# Shaping a minibinder for a Tad2 family protein

Target, a Thoeris anti-defense Tad2 family protein from Klebsiella michiganensis: YVWCVTVGTKLPQDTTGNVNMNYEQAIESAKNGGKVKRVGWPEGEFIYYLDGVYVIQYAAGGDNTYITSDFDIQSEDWLDI

Starting minibinder, 71 residues: SPPYKDVVHIRAVLSDGRVHEVLLPKDYTDDDMKAAFADVGLDLDKYEIIQVTEQETPNGIMVTLYLKKKN

A model of the two together, with the target as the first chain:
């Protein structure tokens, strides 16, 4: 079974700044007015900061207070959107 | 990027905002998934899956399950 290994041997870092962030960088970006997500979250799902709390917006609609998880904290695949 | 990762991230989102995530090989079974979530304190038999999404990423596949507690 052959995989395509000729693409992506170099990291594609062709946007400014914060393309792949760790959790602390993502949370700081959200606190400064940004919107952040892990790369695998469905489109329209992201975290932002409002009135002293972090809010998660769901792709299907609706939101909730963001509750962290060990996977989120350990993840290095956070993105600004 | 390097060869595909042989893992699936399965992210279970509860209606109250709690999230559980497990890591499984691509060839996981439903029983593997139930056992993995049980290990992190989520009994999938108590919940109805109301939506499933799947996203391919350079780091593997992420599956998101939206769960509603059975009445």
């Amino acid at each position: 079974y052959v995989w395509c290994v000729t693409v992506g041997t170099k990291l594609p870092q062709d946007t400014t700044g914060n393309v792949n962030m760790n959790y602390e960088q993502a949370i700081e970006s959200a606190k400064n007015g940004g919107k952040v997500k892990r790369v695998g979250w469905p489109e329209g799902e992201f975290i932002y900061y409002l009135d002293g709390v972090y809010v998660i917006q769901y792709a299907a609609g609706g939101d909730n207070t963001y509750i962290t998880s060990d996977f989120d904290i350990q993840s290095e695949d956070w993105l600004d959107i | 990027s390097p060869p595909y990762k042989d893992v699936v991230h399965i992210r279970a989102v509860l209606s109250d905002g709690r999230v559980h995530e497990v890591l499984l090989p691509k060839d996981y079974t439903d029983d593997d998934m139930k056992a993995a979530f049980a290990d992190v304190g989520l009994d999938l038999d108590k919940y109805e899956i109301i939506q499933v999404t799947e996203q391919e990423t350079p780091n593997g596949i992420m599956v998101t399950l939206y769960l509603k507690k059975k009445n």

The binder's strands lie across a site made largely of target loops. Binder T53, Q55, T57 and M62 cover the target's V39–P42 loop, binder R11 and Y66 meet target E45, and binder V13 rests on target Y58. Binder H9 and E21 touch target F71, with E21 also forming a salt bridge to target R38.

All structures and outcomes here are computed by comparing predicted complexes; none is measured. Each mutant is made from, and compared with, the incumbent, the best design so far. Residues belong to the binder unless marked as the target's.

## The target's V39–P42 loop and E45

Q: Would you expect M62W to destabilise the complex?

A: No, the complex is likely stabilised, and M62W is kept. On strand 4, methionine touches only target G40, whereas tryptophan spreads over target R38, V39, G40 and W41. Its broad ring probably suits the backbone left accessible around a glycine.

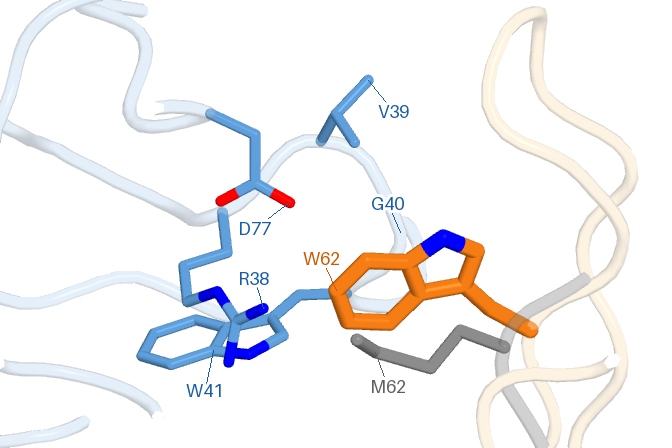
M62W beside target R38–W41, with the old side chain gray, the new one orange and target residues blue. In every panel, a dashed line is a polar contact in that particular model; only those that persist from model to model count as bonds in the text.

Q: Would S15E/Q55N raise or lower binding?

A: Raise it, the prediction says, so both mutations carry forward. Loop position 15 retains its backbone hydrogen bond to target N64. On strand 3, Q55 rests against target P42, while the shorter asparagine only grazes that loop. These contacts do not explain the gain, and neither mutation can be credited alone.

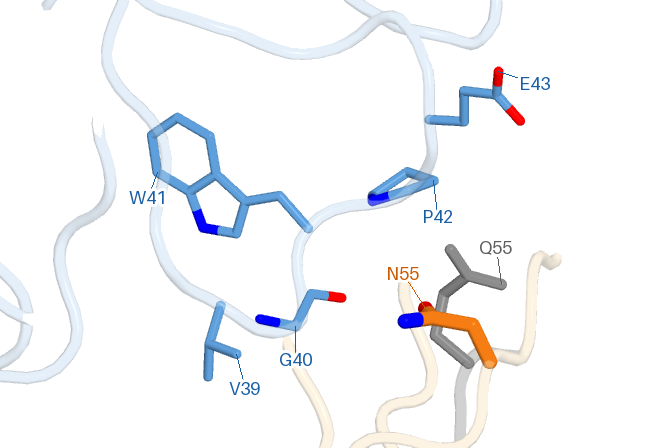
Q55N beside target G40, W41 and P42.

Q: Is Y66R an improvement or a regression?

A: A predicted regression, so Y66 stays. This strand 4 tyrosine hydrogen-bonds to target E45 and lies against target Y58 and A60. Arginine keeps only the contact with target Y58. It forms no salt bridge with the nearby glutamate, suggesting that placement matters more here than complementary charge.

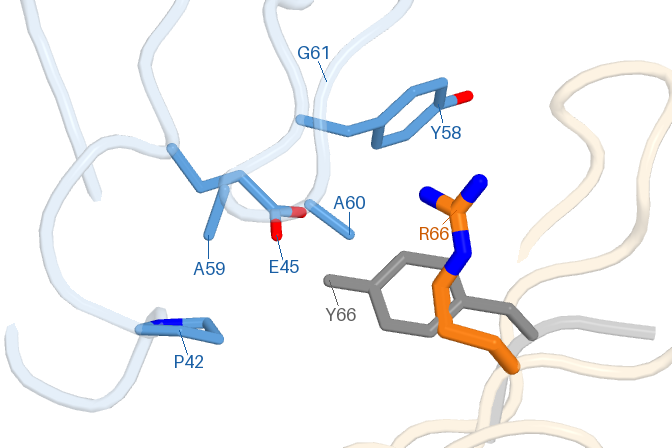
Y66R near target E45, Y58 and A60.

Q: True or false: T64N would favor binding.

A: True, by a large predicted margin, and this mutant becomes the incumbent. Threonine on strand 4 merely brushes target P42, but asparagine hydrogen-bonds to the backbone of target G40. N59 also gains a hydrogen bond to target D77. These polar links apparently outweigh lost packing against target Y58 and A60.

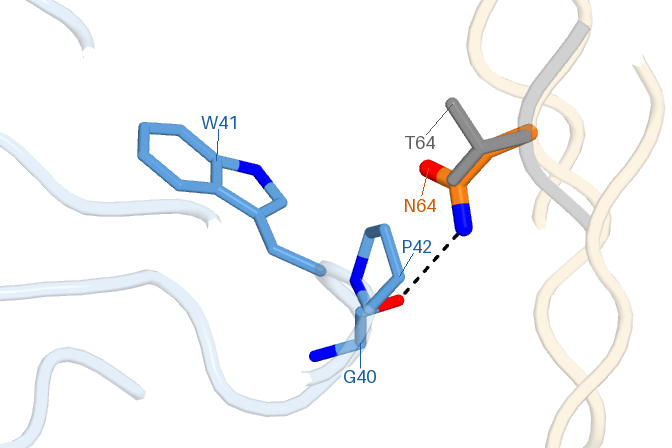
T64N beside target G40, W41 and P42.

## Around target F71 and Y58

Q: Would you expect V19L/E21R to destabilise the complex?

A: Yes, probably severely, and the pair is dropped. On strand 2, V19 skims target S69 and E21 pairs with target R38. The mutant cannot be placed reliably, so its contacts are unknown. Repulsion between R21 and target R38 is plausible, though V19L may contribute.

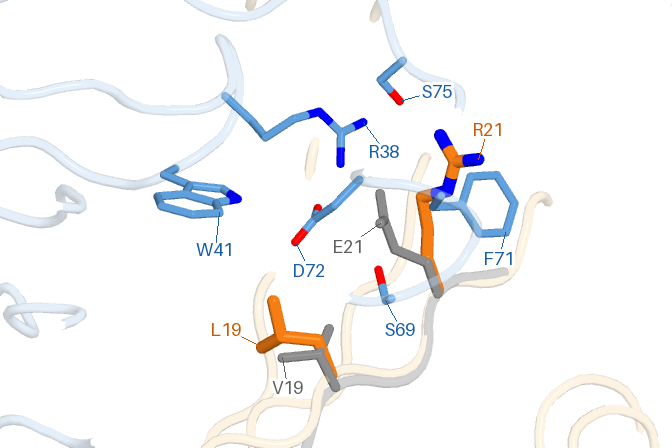
V19L/E21R, overlaid on the incumbent's pose, near target R38, S69 and F71.

Q: Would E15Q/L23I raise or lower binding?

A: Neither; predicted binding is about the same, and the incumbent stands. Q15 preserves the backbone hydrogen bond to target N64, and I23 on strand 2 meets target F71 as leucine does. Both conservative swaps appear to fill the same roles.

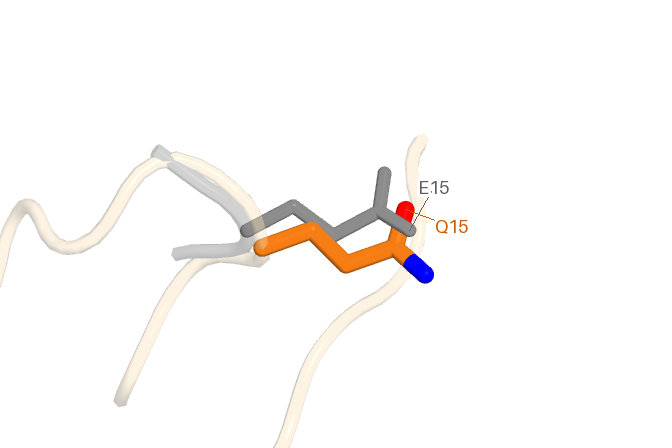
E15Q, with no target residue close enough to draw.

Q: Is V13I an improvement or a regression?

A: A regression in the prediction, so valine remains. Both side chains reach from strand 1 to target Y58, and the contacts show no cause. There may simply be little room for an extra carbon.

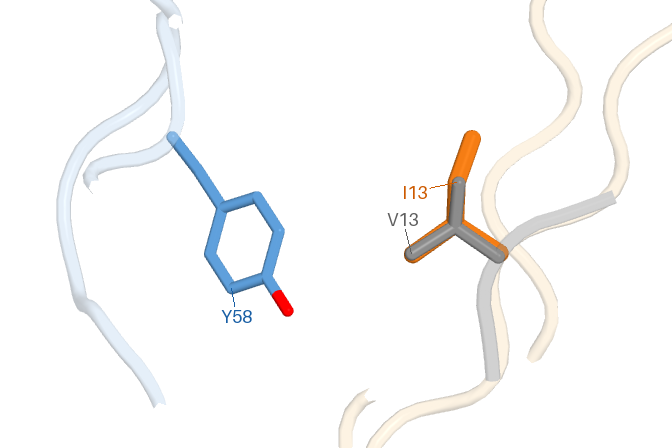
V13I beside target Y58.

## The binder's strand 4, position 17 and the 57–59 loop

Q: True or false: W62T/N64F would favor binding.

A: False; it is predicted to disfavor binding strongly and is discarded. No dependable arrangement of the complex emerges. The mutations remove both the ring covering target R38–G40 and the amide bonded to target G40, which may leave strand 4 unanchored.

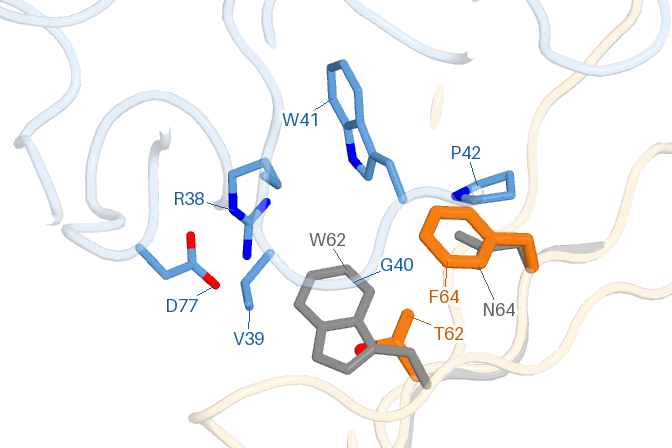
W62T/N64F, overlaid on the incumbent's pose, beside target R38–P42.

Q: Would you expect G17R to destabilise the complex?

A: Yes, it is likely destabilised, so G17 stays. The strand 2 glycine has only glancing contacts, while arginine hydrogen-bonds to target N64 and T65 and leans on target I67. However, V13 loses target Y58, E15 loses target N64, and N59 loses target D77. Accommodating arginine seems to cost more than its new bonds return.

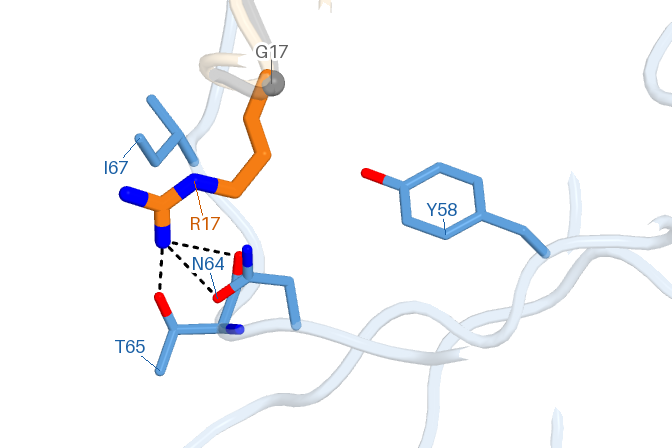
G17R near target N64, T65 and I67, with the old binder overlaid on the new pose.

Q: Would W62Q/N64T raise or lower binding?

A: Lower it sharply, by prediction, and the incumbent holds. The mutant's position on the target is uncertain. It gives up the aromatic cover of target R38–G40 and reverses the favorable T64N mutation, so both changes plausibly contribute.

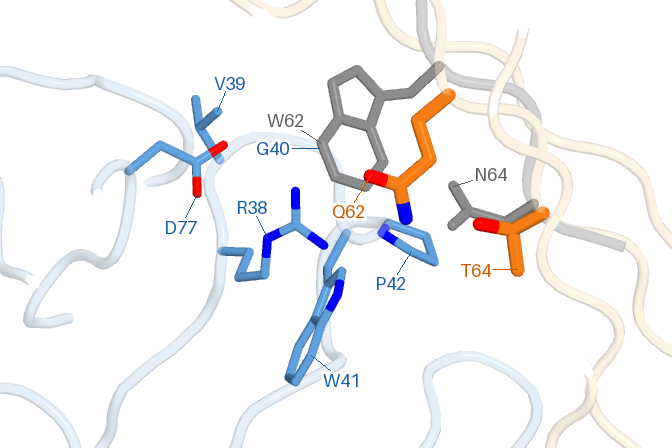
W62Q/N64T beside target R38–P42.

Q: Is V40A/T57S an improvement or a regression?

A: A predicted improvement, and both mutations are adopted. Binder position 40, in helix 1, has no lasting target contact as valine or alanine. In the loop, S57 sits against target V39 just as threonine does. The contacts reveal neither the reason nor which mutation matters.

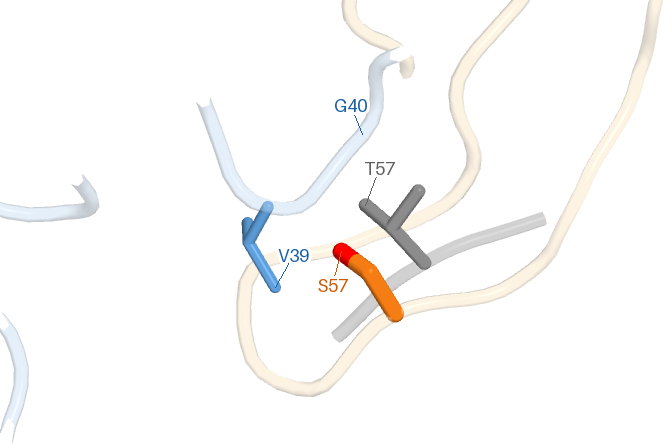
T57S beside target V39 and G40.

Q: True or false: R18L/N64L would favor binding.

A: False; modelled binding is far worse, and neither is kept. Position 18 on strand 2 only grazes target I67 either way. L64 settles against target P42, but its side chain cannot hydrogen-bond to target G40. R11 also switches its salt bridge from target E45 to target D72, and T53 and W62 lose packing. A new bond from N55 to the target G40 backbone apparently fails to compensate.

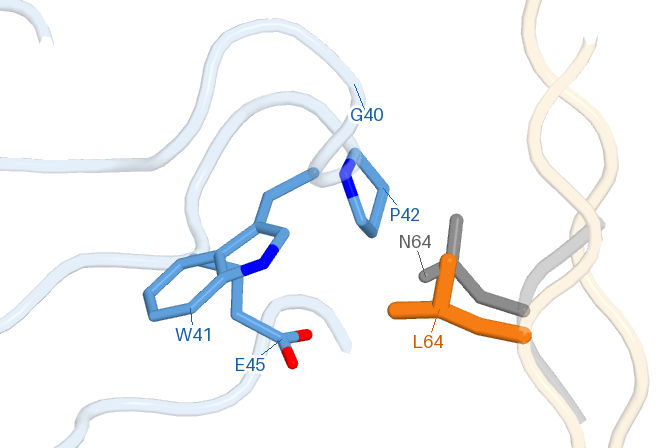
N64L near target G40, P42 and E45.

Q: Would you expect N59D to destabilise the complex?

A: Yes, that is the prediction, so N59 remains. The loop asparagine hydrogen-bonds to target D77, whereas aspartate brings a negative charge beside it, probably causing repulsion. L23 also loses contact with target F71.

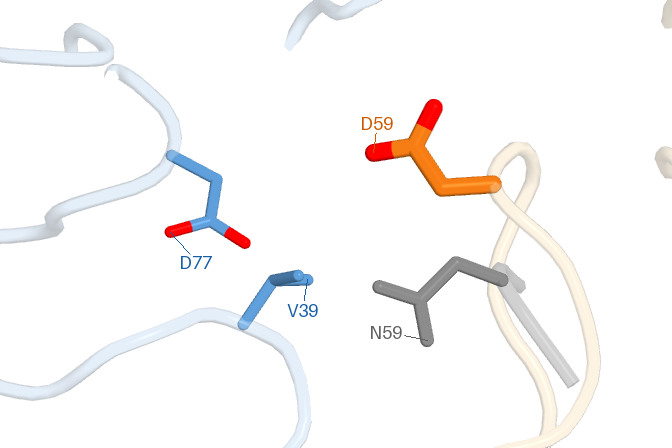
N59D near target V39 and D77.

## Across the binder's strands 2, 3 and 4

Q: Would G17S/L23F raise or lower binding?

A: It is expected to lower it, and the pair is set aside. Unlike glycine, S17 presses against target N64 and hydrogen-bonds to the backbone of target T65 and I67. F23 retains leucine's contact with target F71. The added contacts do not explain the decline, although the result echoes G17R.

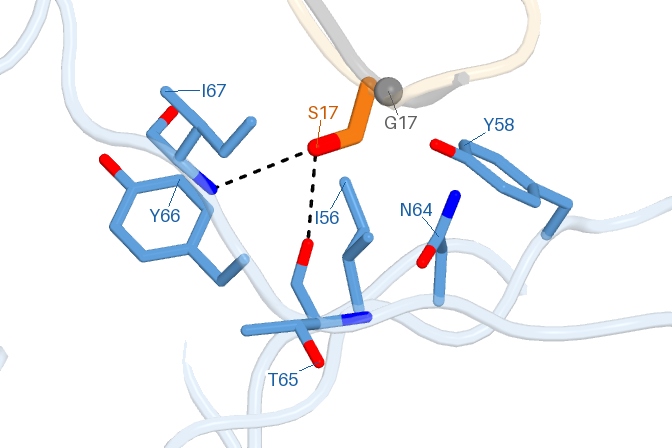
G17S near target N64, T65 and I67.

Q: Is E21W/Q51F an improvement or a regression?

A: A computed regression, leaving the incumbent in place. F51 on strand 3 turns a faint touch on target A60 into packing. W21 still meets target F71 but forfeits the salt bridge to target R38. Extra aromatic surface may be a poor exchange for that charge pair.

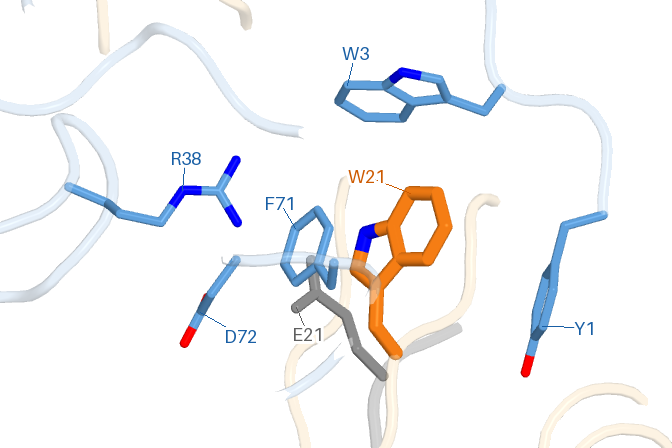
E21W near target R38, F71 and D72.

Q: True or false: E21D/Y66K would favor binding.

A: False; predicted binding falls steeply, and the mutant is dropped. D21 loses the salt bridge to target R38, presumably for lack of reach, yet stays near the like charge of target D72. K66 loses tyrosine's hydrogen bond and packing with target E45. Either loss could matter.

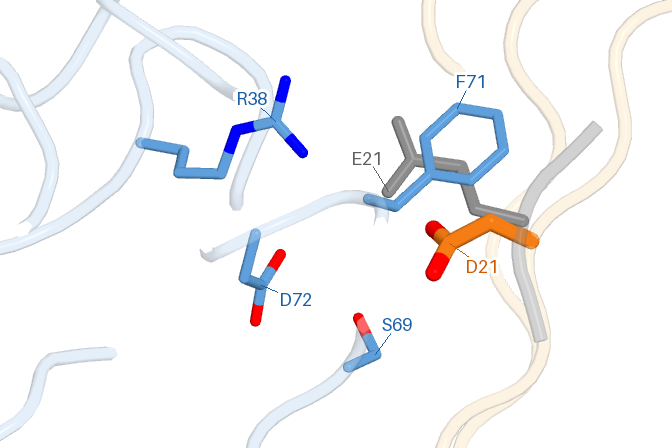
E21D near target R38, F71 and D72.

Q: Would you expect R18V/N55R to destabilise the complex?

A: No, stability likely stays about the same, and the incumbent is retained. V18, like arginine, hardly reaches target I67. Where N55 only skims the loop, R55 hydrogen-bonds to the target V39 backbone and forms a salt bridge with target E43. Its closeness to positively charged target K37 may cancel these gains.

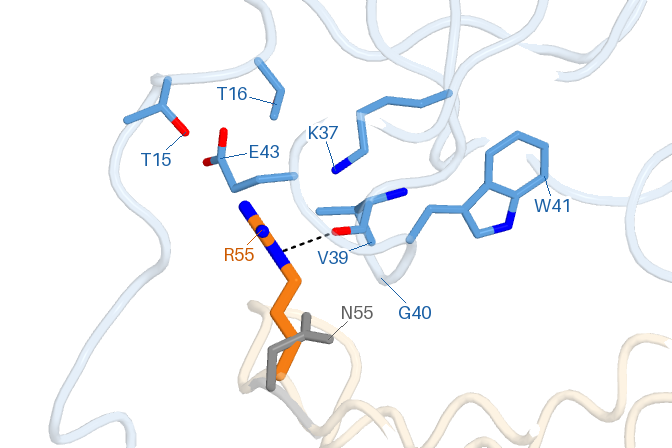
N55R near target K37, V39 and E43, with the old binder overlaid on the new pose.

Q: Would E15Q/Y66K raise or lower binding?

A: Lower it, according to the prediction, so neither mutation is taken up. Q15 keeps the backbone bond to target N64, while K66 again loses tyrosine's hold on target E45. Since E15Q is tolerated alongside L23I, lysine is the likelier cause.

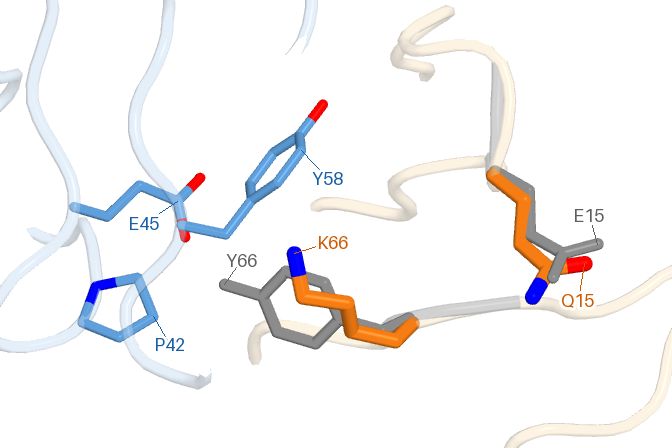
E15Q/Y66K with target P42, E45 and Y58.

## The whole interface

The best design carries S15E/V40A/Q55N/T57S/M62W/T64N. It is predicted to bind far better than the starting design, with a confidently modelled interface.

Final sequence: SPPYKDVVHIRAVLEDGRVHEVLLPKDYTDDDMKAAFADAGLDLDKYEIIQVTENESPNGIWVNLYLKKKN

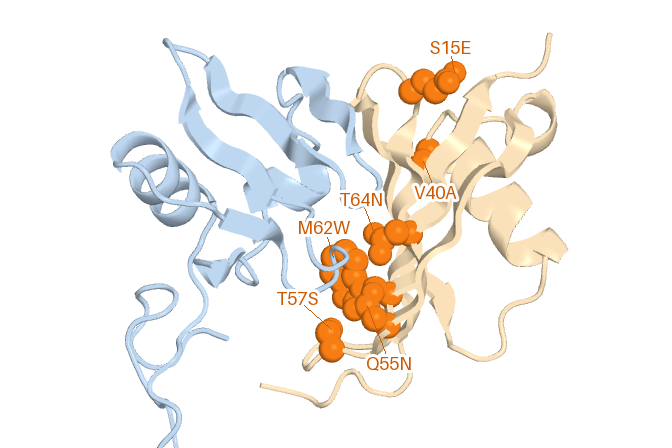
The final complex, with the target pale blue, the binder pale orange and side chains that differ from the start as orange spheres.

The predictions favor a binder that covers the target's R38–G40 stretch with a broad aromatic ring, W62, and bonds to its backbone through a small amide, N64. T53 and S57 flank these, against target P42 and V39, while neutral N59 suits target D77.

Elsewhere, they favor a full-length glutamate at 21 to reach target R38, and tyrosine at 66 together with R11 to hold target E45. Modest hydrophobic side chains fit the target's aromatics: valine at 13 for target Y58, and leucine or isoleucine at 23 for target F71. Position 15 bonds through the backbone and appears tolerant.

They argue against replacing W62 or N64, shortening or reversing the acid at 21, placing an acid at 59 or a basic residue at 66, and enlarging V13 or G17, even when a larger side chain makes new contacts.